# Minibinder substitutions against a bacterial PTS EIIA type-2 domain-containing protein

Target sequence: MEQNERGVISEDLIFLDQEVTSQDEVLQIIVNNAQTNGYVTDKDKLYEAVKKREQEVPTAIGYSIAIPHGKTDAVSYPFISFLRTTEEIKWTEENEERVRLIFLIGVPNESENNLHLKFISQLSKKLLDQEFRTKLMAQTSSNGAFKQLNSIEI

Starting binder: MLTLEERLRRVAERRDPNYRDDSVIIMAIEMILDLIDEDSEDEEDREIAIEALEGLLDIYERYFLNQ

A model of the two together, with the target as the first chain:
């Protein structure tokens, strides 16, 4: 299997302009789609792993970004899904953090390599860059967002 | 020279949920730690994970901790 930073994200894992109001709606959209596209064998297991991690410390990190994630044997291949909402939404009841850009990361308990971690590191560095965030917020198509995210070098 | 474990400990000691200026980098480090397979027997693969963490630590230390 060919796997690099471009293999962890694909256009079928990108959602723009989703009219959602809650974390749970965001998570369900992403895990349903990940199962439909063959990344996940049991979407409910991934959902529960992500919720368990969220309950430790919410993953809203500022700049209207959240990075929910989970590790479970229900994930077949590491993946990153990106979802942008139409309006900022409250991410958790515990604080006032609002988000529009959600990156959900799913990984198996055992993976062939850690290249997805390198991509996550580089993506996180890019998210510190206001120009990168502004461009991502301005994308008008999933293909455009994919090209921007897929350009991240590892 | 600090070891990787000592560098990670300094991030954890500085963590204050009321300060959000460095949240992207701190949360990215924590996410990699949540997702890493610590029991990997493949040395090259472990080095990839270490490099991912060190890249974030370099930024954190340069801009948020030890400038």
């Amino acid at each position: 299997m060919e796997q690099n930073e471009r293999g962890v994200i694909s256009e079928d894992l990108i959602f723009l302009d989703q009219e959602v109001t809650s974390q749970d709606e965001v998570l369900q959209i992403i895990v349903n789609n990940a199962q439909t596209n063959g990344y996940v064998t049991d979407k409910d297991k991934l959902y529960e792993a992500v919720k368990k991690r969220e309950q430790e410390v919410p993953t809203a990190i500022g700049y209207s970004i959240a990075i929910p994630h989970g590790k479970t044997d229900a994930v077949s291949y590491p993946f990153i899904s990106f979802l942008r909402t139409t309006e900022e939404i409250k991410w958790t009841e515990e604080n006032e953090e609002r988000v529009r850009l959600i990156f959900l990361i799913g990984v198996p308990n055992e993976s062939e390599n850690n290249l997805h971690l390198k991509f996550i590191s580089q993506l996180s560095k890019k998210l510190l860059d206001q120009e990168f965030r502004t461009k991502l917020m301005a994308q008008t198509s999933s293909n455009g967002a994919f090209k921007q995210l897929n350009s991240i070098e590892i | 020279m600090l070891t990787l474990e000592e560098r990670l400990r300094r991030v954890a000691e500085r963590r204050d949920p009321n300060y959000r200026d460095d949240s992207v980098i701190i949360m990215a480090i924590e996410m990699i730690l949540d997702l890493i397979d610590e029991d990997s027997e493949d040395e090259e693969d472990r080095e990839i994970a270490i490099e991912a963490l060190e890249g974030l630590l370099d930024i954190y230390e340069r801009y948020f901790l030890n400038q």

All structures and binding effects described here were predicted, and none were measured.

## The middle of binder helix 2

Due to R20Y+M31K+D45T+A52K, the predicted interaction was severely undermined relative to the starting binder. No reliable pose emerged. Binder Met31 had rested on the target's Ile67, His69, Ile105 and Ile120, and Ala52 on its Leu117. Lysines in these largely nonpolar surroundings were plausibly costly, although the loss of Asp45's hydrogen bonds to target Asn114 could also have mattered.

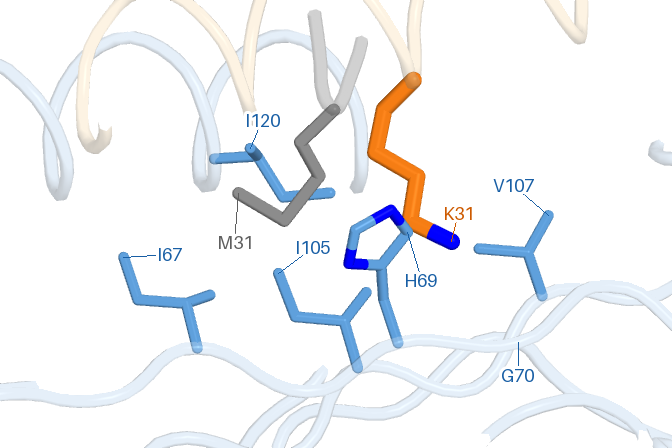
M31K near target Ile67, His69, Ile105 and Ile120, with the old side chain gray, the new one orange and target residues blue. These views use one predicted model apiece and draw its polar contacts as dashes; only those that persist from model to model count as bonds in the text.

The M31Q+D37Y variant was predicted to bind far less strongly than the starting binder. It also lacked a dependable pose. Binder Asp37 had only grazed the target, so suspicion fell more on glutamine's long polar side chain in the Met31 site, though the bulky tyrosine could not be cleared.

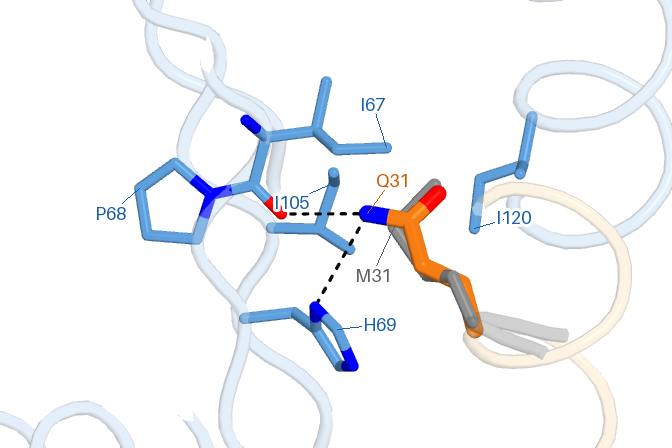
M31Q beside target Ile67, His69, Ile105 and Ile120.

For the R20N+M31T+I36M+L56A variant, the predicted strength of binding persisted at about the starting level. Binder Thr31 kept contact with target His69 and Ile120 but no longer reached Ile67 or Ile105, suggesting that the site need not be filled completely. Met36 left target Leu117 while keeping the backbone hydrogen bond to Lys71, and Ala56 gave up leucine's packing on Ser121 and Lys125. The starting binder remained the lead.

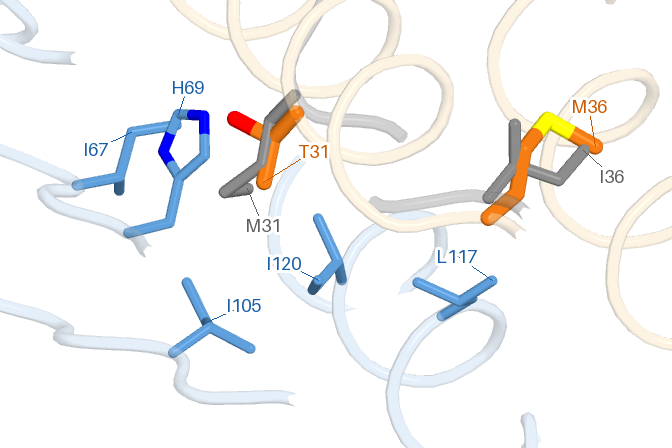
M31T and I36M with target Ile67, His69, Ile105, Leu117 and Ile120.

Due to R20N+V24I+M31T, the predicted interaction was reinforced. Binder Ile24 kept valine's contacts with target Ile61, Tyr63, Ser124 and Leu128 and also reached Leu127. Asn20 made no lasting contact, and Thr31 lay against target His69 alone. Fuller hydrophobic packing at position 24 was a likely explanation, though the previous design differed at positions 36 and 56 too. This design became the current lead.

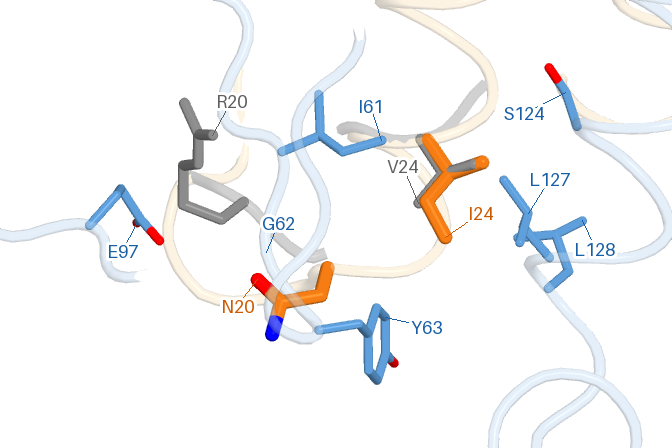
V24I and R20N with target Ile61, Tyr63, Leu127 and Leu128.

## The end of helix 2 and its neighbours

The L35M+A49F+A52K variant was predicted to bind much less strongly than the current lead. No pose could be trusted. Binder Leu35 had sat against target His69, Ile105 and Val107, while the small Ala49 and Ala52 lay close to Asn114 and Ser121. Larger residues may have held helix 3 away from the target, and methionine may have fitted less well than leucine.

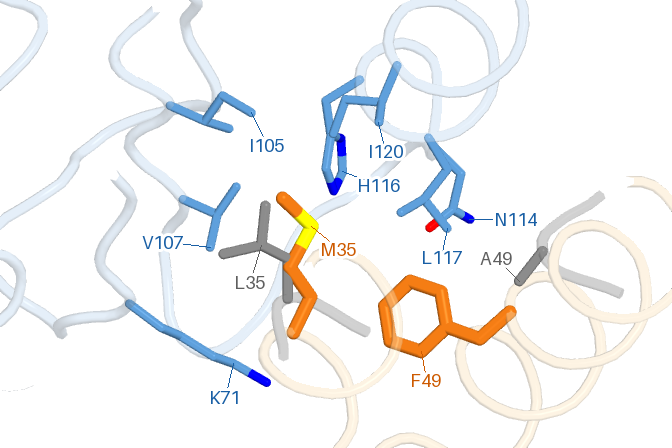
L35M and A49F near target Ile105, Val107, Asn114 and Leu117.

For the I24T+I32K+L35R+D37N variant, the predicted strength of binding shrank sharply. The model found no convincing pose. Binder Ile24, Ile32 and Leu35 had all covered hydrophobic target surface, with Ile32 on Leu117 and Ile120. Burying polar or charged groups there would mean stripping away their water with little in return.

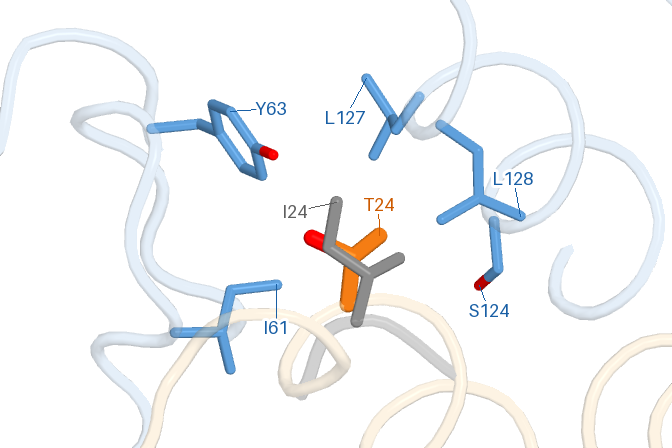
I24T, laid onto the earlier design's pose, with target Ile61, Tyr63, Leu127 and Leu128.

Due to L35Y+D45S+I48F+I59Q, the predicted interaction was badly undermined. The binder's placement was again uncertain. Tyrosine may have been too large for the Leu35 site. However, the design also replaced binder Asp45 and Ile48, both in contact with target Asn114, and Ile59, which lay on Lys125, so the cause remained open.

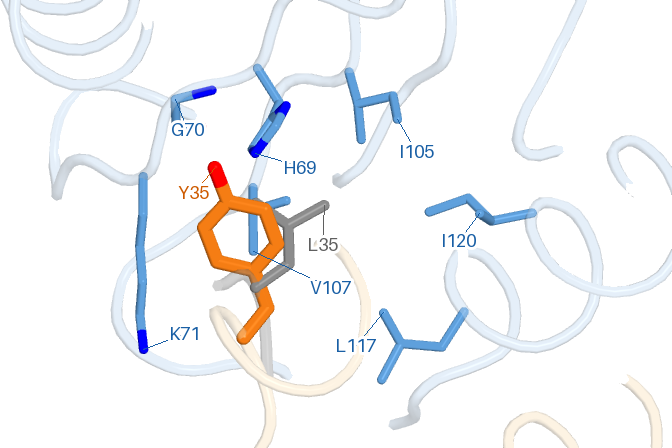
L35Y beside target His69, Ile105, Val107 and Ile120.

## The start of helix 2 and the target's Ile61 loop

The D21L+I25Y+I36V+I59Q variant was predicted to bind less strongly than the current lead. Binder Leu21 still touched target Tyr63 but could not form aspartate's hydrogen bond to it. The other substituted positions kept their partners, while binder Ile32 slipped off target Ile120. The missing hydrogen bond was one plausible cost.

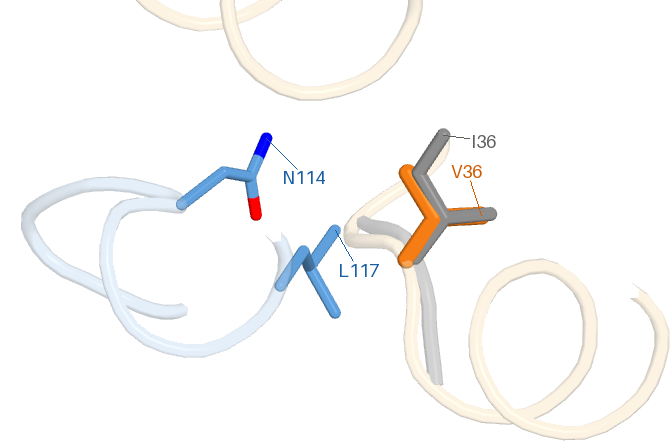
I36V near target Asn114 and Leu117.

For the S23R+I25M variant, the predicted strength of binding grew. Binder Ser23 had only brushed target Ile61, whereas Arg23 lay along it, hydrogen-bonded to the Ala60 backbone and formed a salt bridge with Glu97. Arginine suits such a site because it has a nonpolar stem and a positive tip. Met25 added target Ser124 to the existing Leu128 contact and may have shared the credit. Both substitutions were carried into the new lead.

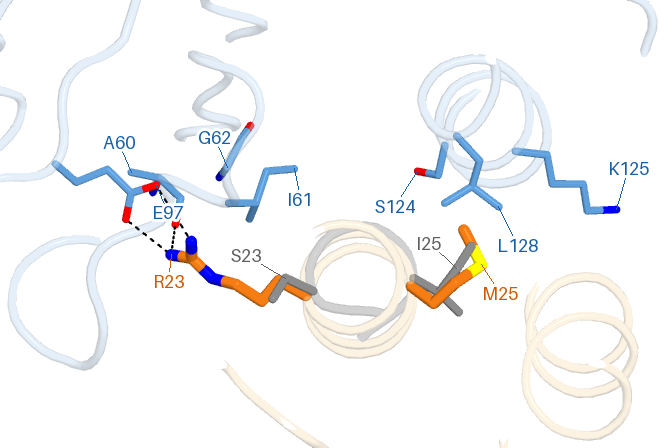
S23R and I25M with target Ala60, Ile61, Glu97, Ser124 and Leu128.

Due to R23E+M25Q+L35I, the predicted interaction was heavily undermined. Binder Glu23 and Gln25 made no sustained target contact, and Asn20 and Asp21 lost their hold on target Tyr63. Ile35 lay by target His116 and Leu117 instead of leucine's usual partners, suggesting that the binder had shifted. Repulsion between Glu23 and target Glu97 may have contributed.

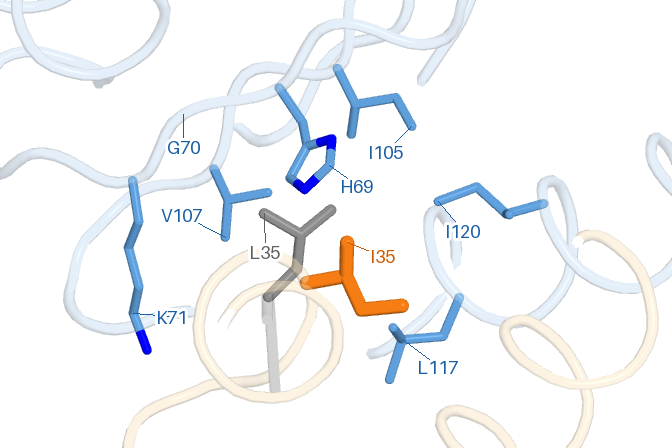
L35I with target His69, Ile105, Val107 and Leu117.

The R23F+A28V variant was predicted to bind far less strongly than the current lead. Binder Phe23 kept the packing on target Ile61 but lost the bonds to Ala60 and Glu97. Val28 pressed on target Ser124, which alanine had scarcely reached, and binder Asn20 came away from Gly62 and Tyr63. Lost polar bonds, crowding at position 28, or both could have been responsible.

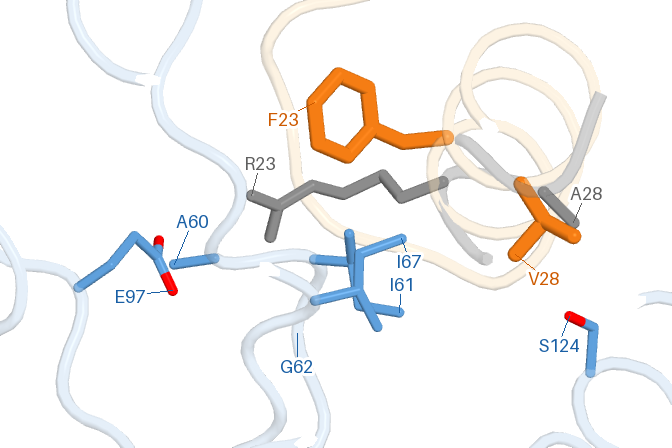
R23F and A28V with target Ala60, Ile61, Glu97 and Ser124.

## Binder helix 3 and the target's Asn114–Lys125 stretch

For the D37E+A49L+G55Q+I59E variant, the predicted strength of binding fell steeply. Binder Glu37 gained a hydrogen bond to the target's Ser111 backbone but brought its negative charge close to Glu110. Leu49 lost alanine's close fit against target Asn114. These changes may have outweighed Gln55's new hydrogen bond to target Gln122. Glu59 stayed against target Lys125 without forming a salt bridge.

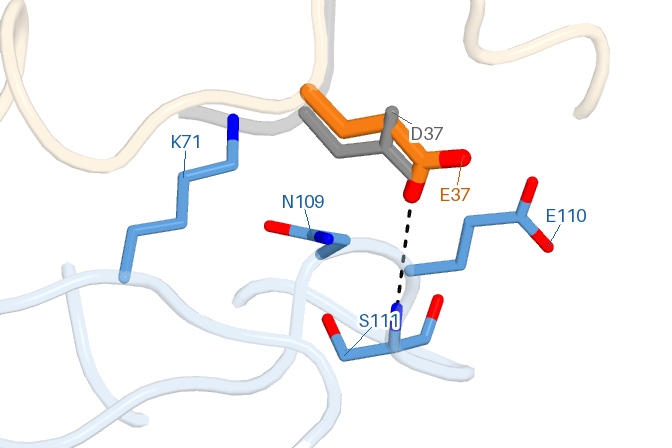
D37E beside target Lys71, Asn109, Glu110 and Ser111.

Due to R14H+D45N+I48T+G55D, the predicted interaction was reinforced. Binder Asn45 traded aspartate's side-chain hydrogen bonds to target Asn114 for one to the Glu112 backbone, and Thr48 kept isoleucine's contacts with Asn114 and Lys118. His14 stayed clear of the target, and Asp55 only skimmed it. Elsewhere, binder Glu51 formed a salt bridge with target Lys118, and Ile32 regained Ile120. A neutral residue may have suited the acidic Glu110–Glu112 loop better, but no substitution was isolated. This design became the current lead.

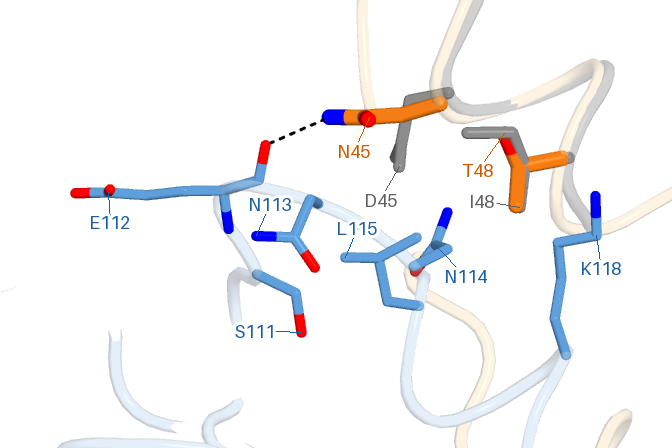
D45N and I48T with target Glu112, Asn113, Asn114 and Lys118.

## The rim of the interface

The N20P+M25I+L56A variant was predicted to bind about as strongly as the current lead. Binder Pro20 kept target Tyr63 but lost Gly62, Ile25 touched Ser124 as well as Leu128, and Ala56 largely withdrew from Ser121. These small gains and losses may have cancelled out. The lead was unchanged.

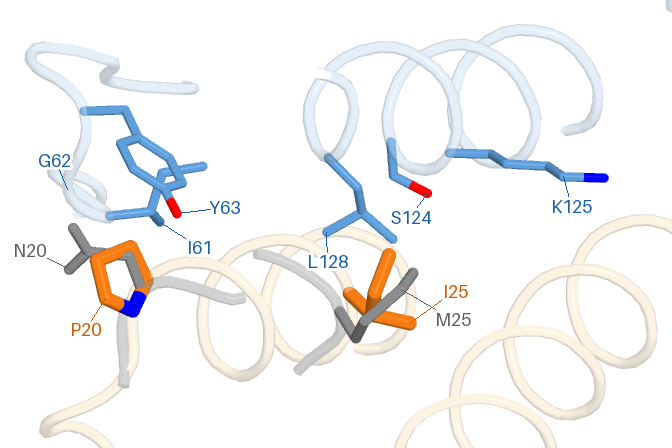
N20P and M25I with target Gly62, Tyr63, Ser124 and Leu128.

For the I26V+I36M+E38P+I59T variant, the predicted strength of binding grew. Binder positions 26 and 38 had no stable target contact before or after. Met36 kept the backbone bond to target Lys71 but left Leu117, and Thr59 stayed on Lys125. These contacts did not explain the gain. Indirect effects were possible, since binder Asp55 now formed a salt bridge with target Lys125, Met25 also reached that lysine, and proline can stiffen a loop. The design became the current lead.

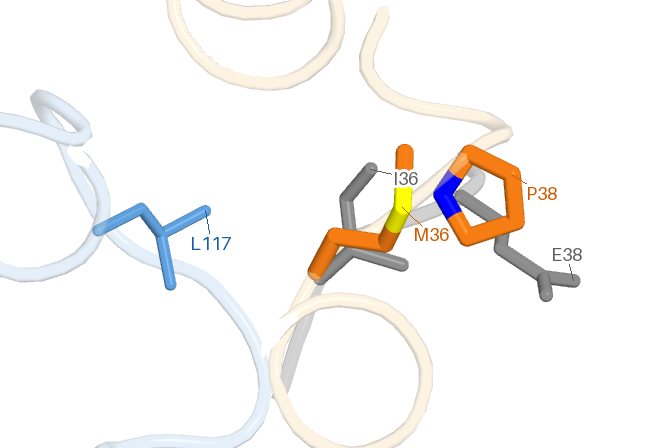
I36M and E38P with target Leu117.

## The polar contacts of both helices

Due to A28I+D34N+E51K+D55G, the predicted interaction was greatly undermined. The binder lost the salt bridges from Asp34 to target Arg53, from Glu51 to Lys118 and from Asp55 to Lys125, as well as Asp34's hydrogen bond to His69. Ile28 added packing on target Ile67, Ile120 and Ser124, but binder Thr31 and Met25 lost contacts. Poorer charge pairing was a likely cause, perhaps compounded by crowding at position 28.

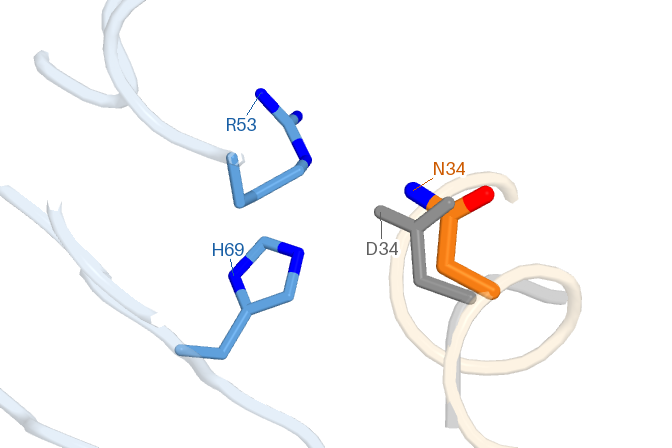
D34N beside target Arg53 and His69.

The N20Q+D21F+E51R+A52G variant was predicted to bind less strongly than the current lead. Binder Gln20 gained a hydrogen bond to the target's Ile61 backbone, but Phe21 lost the one to Tyr63. Arg51 put a positive charge near target Lys118 in place of a salt bridge, and Gly52 lost alanine's packing on Leu117 and Lys118. The losses apparently outweighed the new bond.

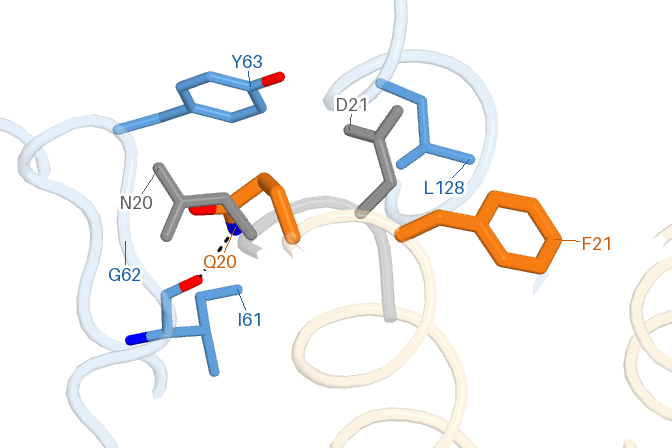
N20Q and D21F with target Ile61, Gly62, Tyr63 and Leu128.

## The whole interface

The best design was the lead produced by I26V+I36M+E38P+I59T, which also carried R20N+V24I+M31T, S23R+I25M and R14H+D45N+I48T+G55D. It had a confidently modelled interface and was predicted to bind far more strongly than the starting binder.

Final binder: MLTLEERLRRVAEHRDPNYNDDRIMVMAIETILDLMDPDSEDEENRETAIEALEDLLDTYERYFLNQ

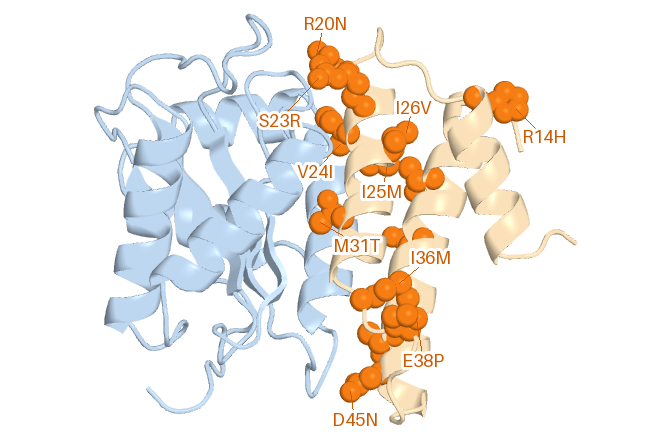
The final complex, with the target pale blue, the binder pale orange and side chains that differ from the start as orange spheres.

The predictions favored a hydrophobic face on binder helix 2: Ile24 against target Ile61, Tyr63, Leu127 and Leu128, Met25 or Ile25 on Leu128, Ile32 on Leu117 and Ile120, and Leu35 on His69, Ile105 and Val107. Every design that replaced Leu35 fared much worse, though each carried other substitutions. Position 31 accepted methionine or threonine, whereas lysine and glutamine appeared only in poorly predicted designs. Alanine was preferred at positions 28, 49 and 52, where added bulk always accompanied a large predicted loss.

Around that face, the predictions favored complementary polar groups: binder Arg23 for target Glu97 and the Ala60 backbone, Asp21 for Tyr63, Asp34 for Arg53 and His69, Asn45 for the Glu112–Asn114 loop, and Glu51 and Asp55 for Lys118 and Lys125. Binder positions 20, 36 and 56 appeared more forgiving. The predictions argued against burying charge in the hydrophobic face, removing salt bridges, and placing like charges near target Glu97, Glu110 or Lys118.